Scientist: The target is a GNAT family N-acetyltransferase from Alphaproteobacteria: MEKIVVEPLELLTERLRLRTPRIEDADAIESIVADPRVALTTASIPHPYPDDGAKGFILHVQNVASRDRRNLAIVLRDRNKLIGMVGYQTEDLEAELAYMVSPVHWRRGYASEACMAIIAHIFSATEAKAVTARAMTDNKASETVLRKAGLRWQSELPVELPVRSGTFLTSFWRLSREEFQSL

The starting minibinder is: SELEEMFVRYVMRRFGATEEEARIAVKYVRKMLGEKYLELLLKLANAKDPEEQAKEFDEFIAKHIKDF

Folding the sequences together gives this model.
């Protein structure tokens, strides 16, 4: 068995740097994921967030990174400030996209800018045939981000979210490689 | 436990982590998997060789842990 090291990834946009997170990011990530406005709109982030959870998350993400699974810090280039995370994981040639942005930075177009950059990366660096995403239907801001990033609404169905102790109507969104290439 | 110590060593060997780093990552994985954690440990312990061990780990993590 050999150690597998995946090269650090950095993507640049007009305003953002998307880069592999590092342990020094832990406090910034914690402040974002601990905010209930962020945690309670996701499928997987526990609330309250566990002690040392951000360090564990960063180390796990670094360990499992691959061509088909990336999680990147969203950094404002002009202030070198971490404002969120964006990532994907691929199963059956479909890359599921997820993101979060600090509420202080909402309504600036940062989320859609980050999503568009990682979608371009997914189609250039992987064999994924489509990018998918999901959002709770009462999270209209997230649905707007997905639409602006080029994904199209596919369906809605109830999804049980154990982290939230309930069932939530969830919209499913998709952008095929062919659709992306025709843009 | 003895299985958890095996998992810590696996993380150290596979990913080049220090013992401290491996224990932090293992704690995170345990929290995220909940009831499924023991199943992962048994799959890793019962793997025939390191290549199968890595395959079992990668498939299990991809199936059961979403990062957000």
């Amino acid at each position: 068995m050999e150690k597998i090291v995946v090269e650090p990834l950095e993507l640049l946009t007009e305003r953002l740097r998307l880069r592999t997170p590092r342990i020094e990011d832990a406090d910034a990530i914690e402040s974002i994921v601990a905010d209930p406005r962020v945690a309670l709109t996701t499928a997987s982030i526990p609330h309250p967030y566990p002690d040392d959870g951000a360090k564990g998350f960063i180390l796990h993400v670094q360990n499992v990174a691959s061509r088909d699974r990336r999680n990147l810090a969203i950094v404002l280039r002009d202030r070198n400030k971490l404002i969120g995370m964006v990532g994907y994981q691929t199963e059956d040639l479909e890359a599921e996209l997820a993101y979060m942005v600090s509420p202080v930075h909402w309504r600036r177009g940062y989320a859609s800018e980050a999503c568009m950059a990682i979608i371009a990366h997914i189609f250039s660096a992987t064999e994924a045939k489509a990018v998918t995403a999901r959002a709770m239907t009462d999270n209209k801001a997230s649905e707007t981000v997905l639409r602006k990033a080029g994904l199209r609404w596919q369906s809605e169905l109830p999804v049980e979210l154990p982290v939230r102790s309930g069932t939530f109507l969830t919209s499913f969104w998709r952008l095929s490689r062919e659709e992306f290439q025709s843009l | 436990s003895e299985l958890e110590e095996m998992f810590v060593r696996y993380v150290m060997r596979r990913f080049g982590a220090t013992e401290e780093e491996a224990r932090i990552a293992v704690k995170y994985v345990r929290k995220m998997l909940g009831e499924k954690y023991l199943e992962l440990l048994l799959k890793l312990a019962n793997a025939k060789d390191p290549e199968e061990q890595a395959k079992e780990f990668d498939e299990f993590i991809a199936k059961h842990i979403k990062d957000f």

Colleague: The complexes are computer models, and every binding outcome is a prediction drawn from them rather than a measurement.

Scientist: What does Arg13Tyr, in the binder's first helix, do in the opening round?

Colleague: It is expected to reduce affinity, so Arg13 stays. Arginine grazes target Lys3, whereas tyrosine rests against target Met1. That new contact doesn't explain the decline.

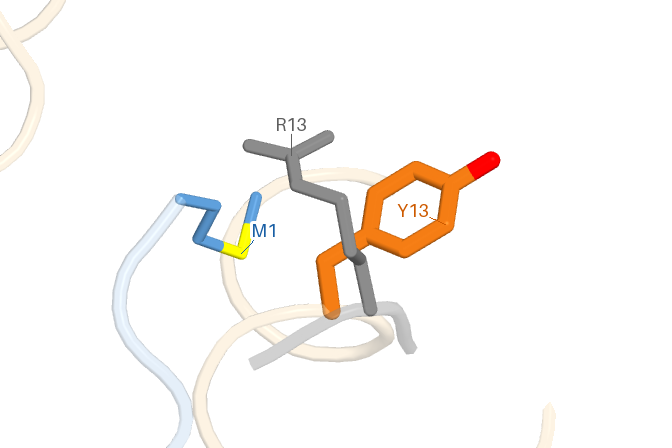
Arg13Tyr near target Met1, with the old side chain gray, the new one orange and the target blue. In every panel, a dashed line is a polar contact in that particular model; some don't hold up in repeat predictions, and the text doesn't count them.

Scientist: And Tyr10His, on the same helix?

Colleague: Predicted binding is essentially unchanged. Neither ring makes lasting contact with the target, and the parent sequence keeps tyrosine.

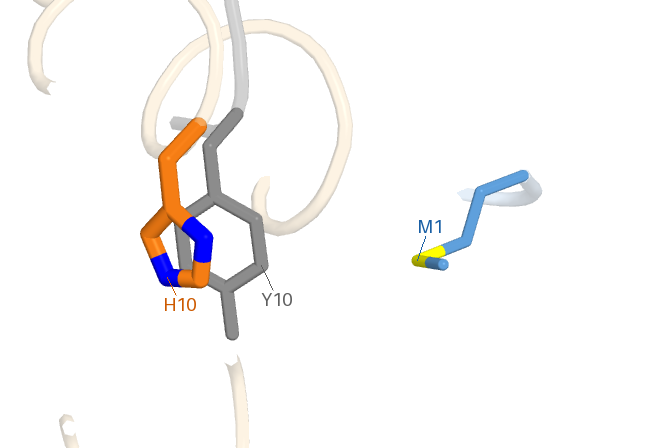
Tyr10His, shown with target Met1.

Scientist: What about Arg13Lys?

Colleague: Predicted binding stays about level, and the change isn't kept. Lysine preserves the positive charge but loses the brush with target Lys3, suggesting that this contact matters little.

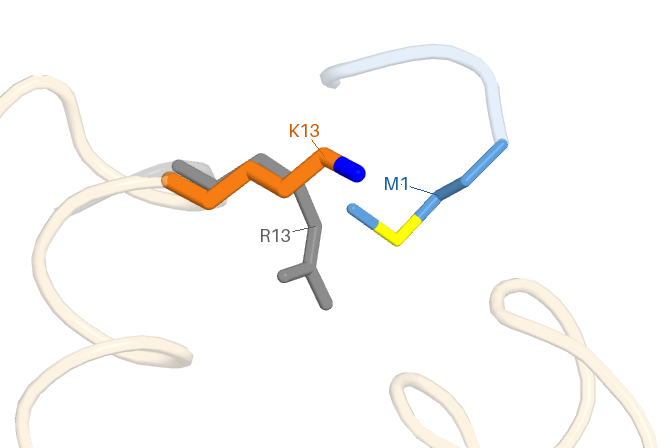
Arg13Lys, shown with target Met1.

Scientist: How does Ala62Phe fare in the fourth helix?

Colleague: Expected affinity hardly moves, so alanine remains. It only skims target Arg69 and Gln89, while phenylalanine lies against target Gln89, Thr90 and Glu91 and makes a backbone hydrogen bond to Gln89. Covering more surface brings no evident benefit here.

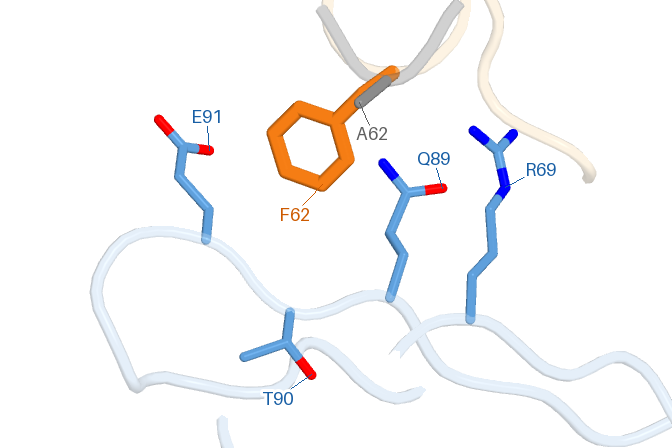
Ala62Phe with target Arg69, Gln89, Thr90 and Glu91.

Scientist: What comes of Leu42Glu+Pro50Phe, in the third and fourth helices?

Colleague: Predicted binding is improved, and both enter the parent sequence. Position 42 has no stable target contact before or after. Binder Pro50 grazes target Met1, while phenylalanine sits against target Glu2. That packing might help, as might removing a proline from a helix or making position 42 polar, but neither change is tried alone.

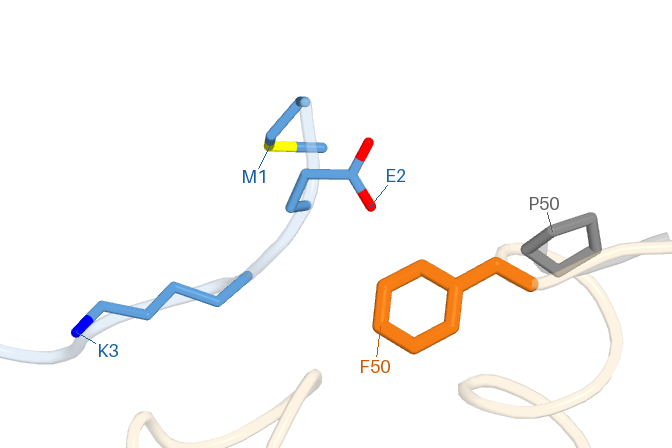
Pro50Phe with target Met1, Glu2 and Lys3.

Scientist: What happens with Tyr28Trp in the second helix?

Colleague: Predicted binding is reduced, and tyrosine stays. It lies against Gly56, Phe57 and His60 on a target helix, where glycine's lack of a side chain leaves room for a ring. Tryptophan keeps those contacts and adds packing and a hydrogen bond to the backbone of target Gly53. The contacts don't account for the loss, though the larger ring may fit less comfortably.

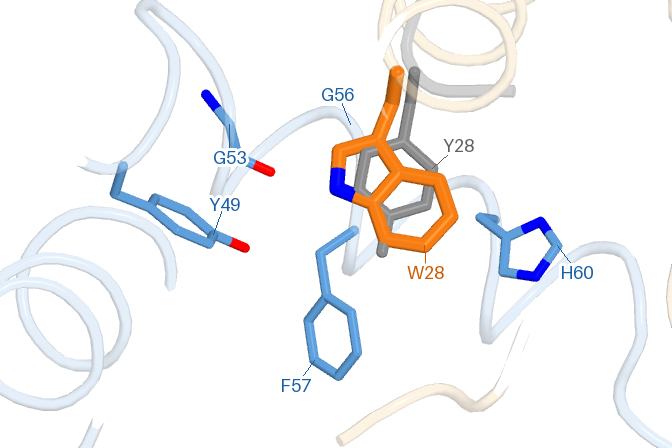
Tyr28Trp with target Gly53, Gly56, Phe57 and His60.

Scientist: And Phe57Leu+Phe68Tyr, in the binder's fourth helix and at the tip of its tail?

Colleague: The pair is expected to reduce affinity sharply and is dropped. In the parent sequence, binder Phe57 meets target Val64, while Phe68 nestles among target Ile45, Phe57, Asn71, Met85, Val86, Ala98 and Tyr99. The variant can't be placed reliably. Burying a hydroxyl in that largely nonpolar pocket could be costly, but so could shrinking binder Phe57.

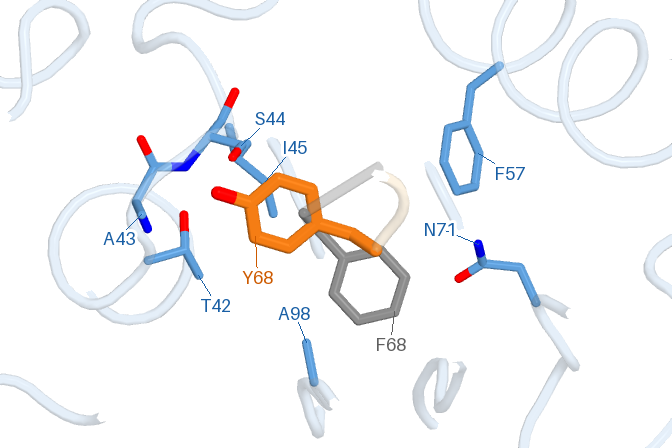
Phe68Tyr overlaid on the earlier pose, with target Ile45, Phe57, Asn71 and Ala98.

Scientist: What does Ile65Leu do in the tail loop?

Colleague: It is expected to enhance affinity, and it carries forward. The backbone hydrogen bond to target Arg69 persists, and leucine now also reaches target His60, as does binder Val29. Moving the side chain's branch farther from the backbone probably lets the same nonpolar bulk fit against the histidine ring.

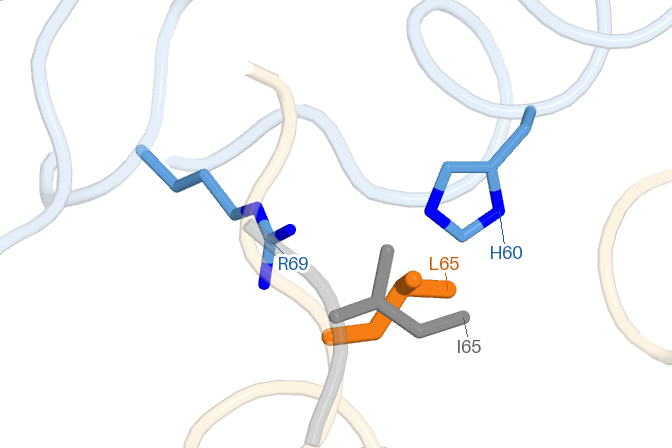
Ile65Leu with target His60 and Arg69.

Scientist: How about Glu51Tyr in the fourth helix?

Colleague: Predicted binding is greatly reduced, so glutamate stays. It has only a glancing contact with target Met1, yet the tyrosine variant has no dependable bound arrangement. So faint a contact doesn't explain this.

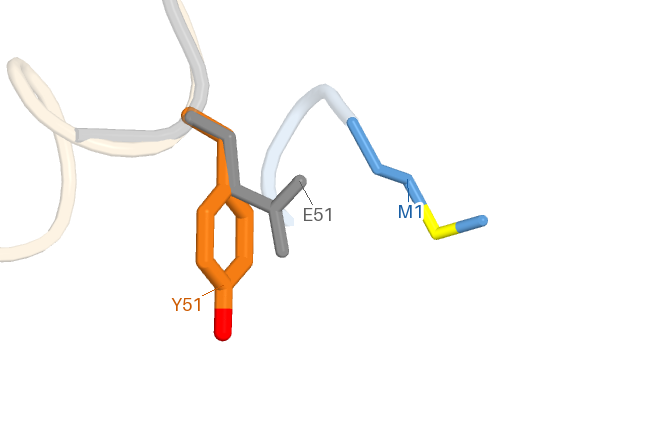
Glu51Tyr overlaid on the earlier pose, with target Met1.

Scientist: Back in the tail, what does Asp67Glu give?

Colleague: Improved predicted binding, and a new parent sequence. Aspartate forms a salt bridge with target Arg69 and both touches and hydrogen-bonds to target Asn71. Glutamate keeps the bridge but trades Asn71 for target Phe57 and His60. Its extra methylene seems to let it lie along those rings while still pairing its charge.

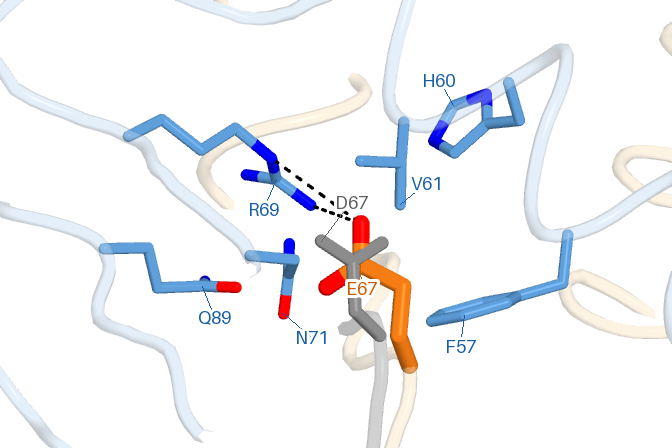
Asp67Glu with target Phe57, His60, Arg69 and Asn71.

Scientist: What about Ile24Phe in the second helix?

Colleague: Expected affinity falls steeply, and isoleucine is retained. It fits against target Lys55 and Leu59, whereas the variant finds no convincing placement. Phenylalanine is also nonpolar, but its long, rigid ring may be too large for the space between the helices.

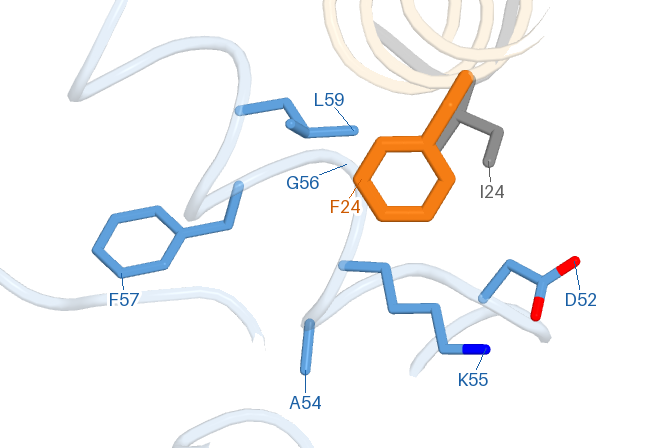
Ile24Phe overlaid on the earlier pose, with target Lys55, Gly56 and Leu59.

Scientist: And Glu21Ala, one helical turn earlier?

Colleague: Predicted binding is strongly reduced, so Glu21 remains. It leans on target Leu59, presumably through the nonpolar stem of its side chain. Alanine may be too short to supply that contact, though the variant's position on the target is too uncertain to tell.

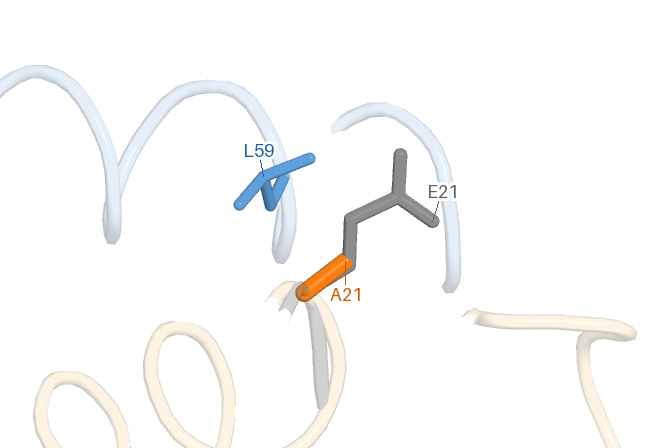
Glu21Ala overlaid on the earlier pose, with target Leu59.

Scientist: How does the round with Ile61Met, in the fourth helix, go?

Colleague: That change is expected to reduce affinity greatly and is discarded. Isoleucine presses against target His60, and with methionine no reliable complex emerges. A compact, branched side chain may provide support that a flexible one can't.

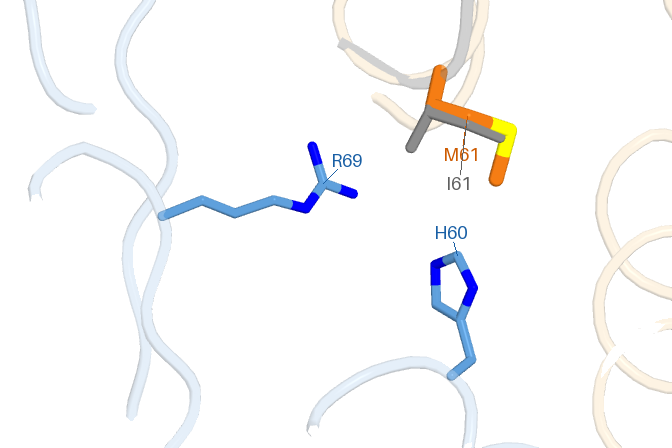
Ile61Met overlaid on the earlier pose, with target His60 and Arg69.

Scientist: What does Tyr28Trp+Ala54Gln do?

Colleague: Predicted binding drops a long way, and neither change is kept. Tyr28 covers target Gly56, Phe57 and His60, while Ala54, in the binder's fourth helix, skims target Met1. The variant's contacts can't be assigned with confidence. Tryptophan alone is unfavorable in an earlier parent sequence, so it may contribute, but glutamine's share is unknown.

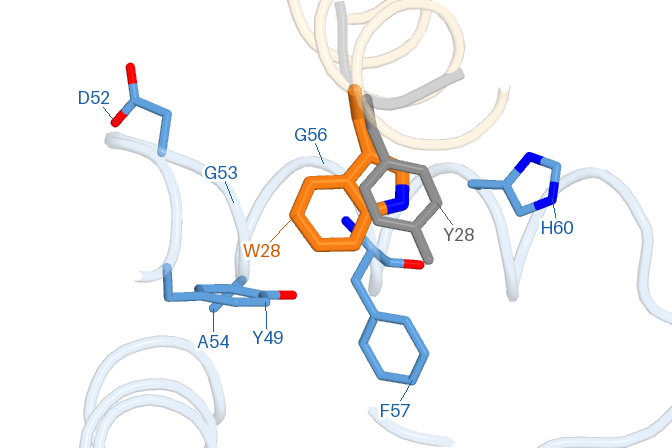
Tyr28Trp overlaid on the earlier pose, with target Gly53, Gly56, Phe57 and His60.

Scientist: And Ala25Thr in the second helix?

Colleague: Predicted binding is improved, so threonine joins the parent sequence. Alanine lightly touches target Gly56, Leu59, His60 and Asn63, and threonine grazes just Leu59 and Asn63. Elsewhere, binder Met32 gains contact with target Pro46, while binder Val29 leaves His60. The benefit may come from the helix settling differently, since threonine itself contacts so little.

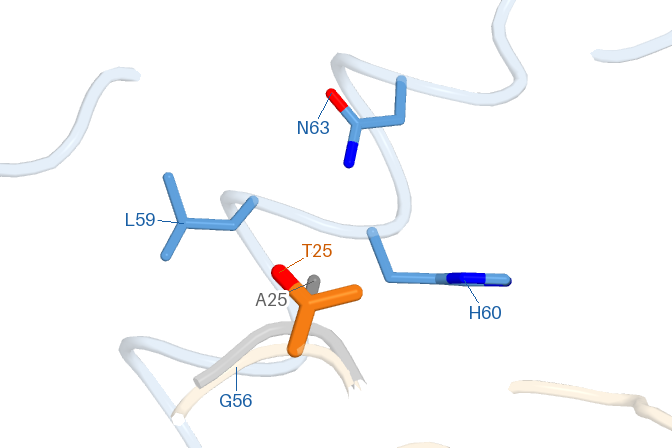
Ala25Thr with target Gly56, Leu59, His60 and Asn63.

Scientist: What follows from Ala17Ser+His64Asn?

Colleague: Expected affinity is about the same, and the pair isn't adopted. In the loop after the binder's first helix, serine brushes target Asn63, where alanine has no lasting contact. Position 64, in the fourth helix, doesn't steadily engage the target with either residue.

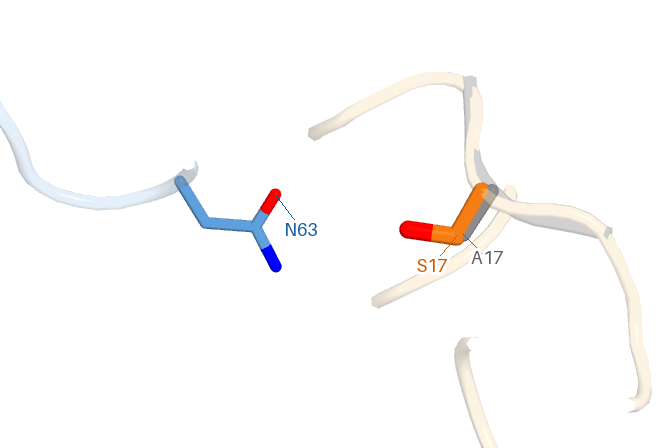
Ala17Ser with target Asn63.

Scientist: How about Tyr28Val+Leu65Lys?

Colleague: Together they are expected to reduce affinity severely, so the parent sequence stands. The variant has no trustworthy placement. Valine probably can't span target Gly56, Phe57 and His60 as tyrosine does. Lysine replaces a leucine that rests on His60 and could bring positive charge near target Arg69. Either change could be responsible.

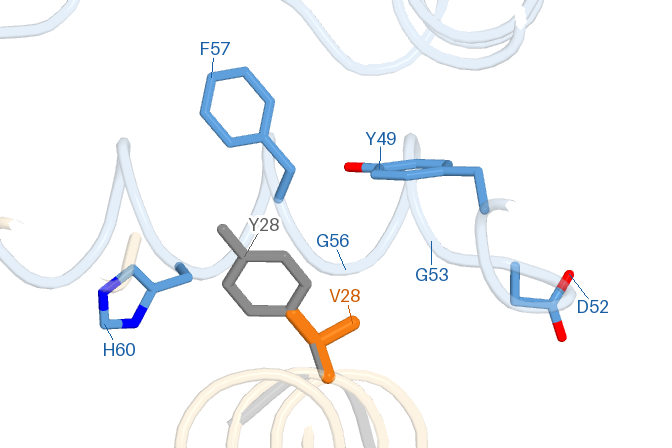
Tyr28Val overlaid on the earlier pose, with target Gly56, Phe57 and His60.

Scientist: What does Ile61Lys do?

Colleague: Predicted binding is much reduced, and isoleucine stays. Lysine gives up target His60 for target Val64 and Arg69, putting like charges close together. In the binder's tail, Glu67 gains contact with target Asn71, but Lys66 loses its backbone hydrogen bond to target Ser44, and Phe68 loses target Met100. Binder Lys31 also leaves target Pro46. Repulsion may contribute, but uncharged methionine fares badly too, suggesting that isoleucine's shape matters.

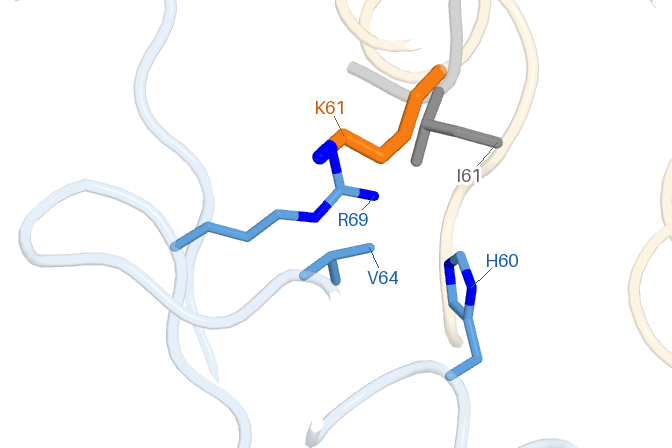
Ile61Lys with target His60, Val64 and Arg69.

Scientist: Which design comes out best overall?

Colleague: The one carrying Ala25Thr+Leu42Glu+Pro50Phe+Ile65Leu+Asp67Glu. Its predicted binding is greatly improved over the start, and its interface is modeled with confidence: SELEEMFVRYVMRRFGATEEEARITVKYVRKMLGEKYLELLEKLANAKDFEEQAKEFDEFIAKHLKEF

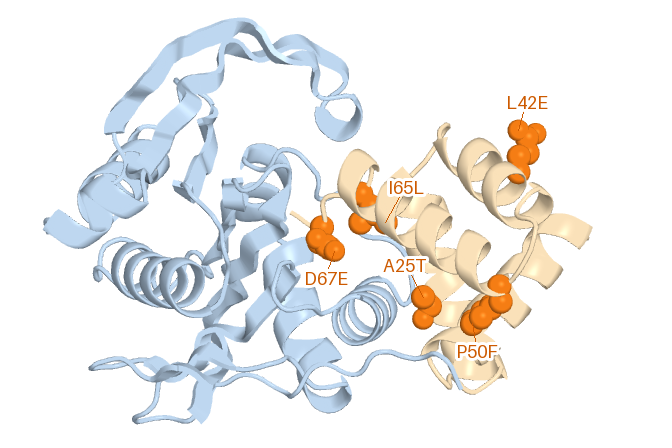
The final complex, with the target pale blue, the binder pale orange and the changed side chains as orange spheres.

Scientist: So what does this target want from a binder?

Colleague: The predictions favor closely fitted packing along the target helix from Lys55 to Val64. On the binder, that means Glu21 and Ile24 against target Leu59, a tyrosine at 28 over target Gly56, Phe57 and His60, and branched, nonpolar Ile61 and Leu65 against His60. Threonine is preferred to alanine at 25, and Glu42 and Phe50 are favored as a pair.

In the binder's tail, the models favor glutamate at 67, which pairs with target Arg69 while reaching the nearby rings. They also place binder Lys66 in a salt bridge with target Glu96, and Phe68 in the largely nonpolar pocket. Phenylalanine looks worth keeping both there and at binder position 57, against target Val64, although those two are only changed together.

The predictions argue against larger rings at binder positions 24 and 28, alanine at 21, long flexible or positive side chains at 61, and tyrosine at 13 or 51. At the heart of this interface, they favor modest adjustments of length and branching over large additions of bulk.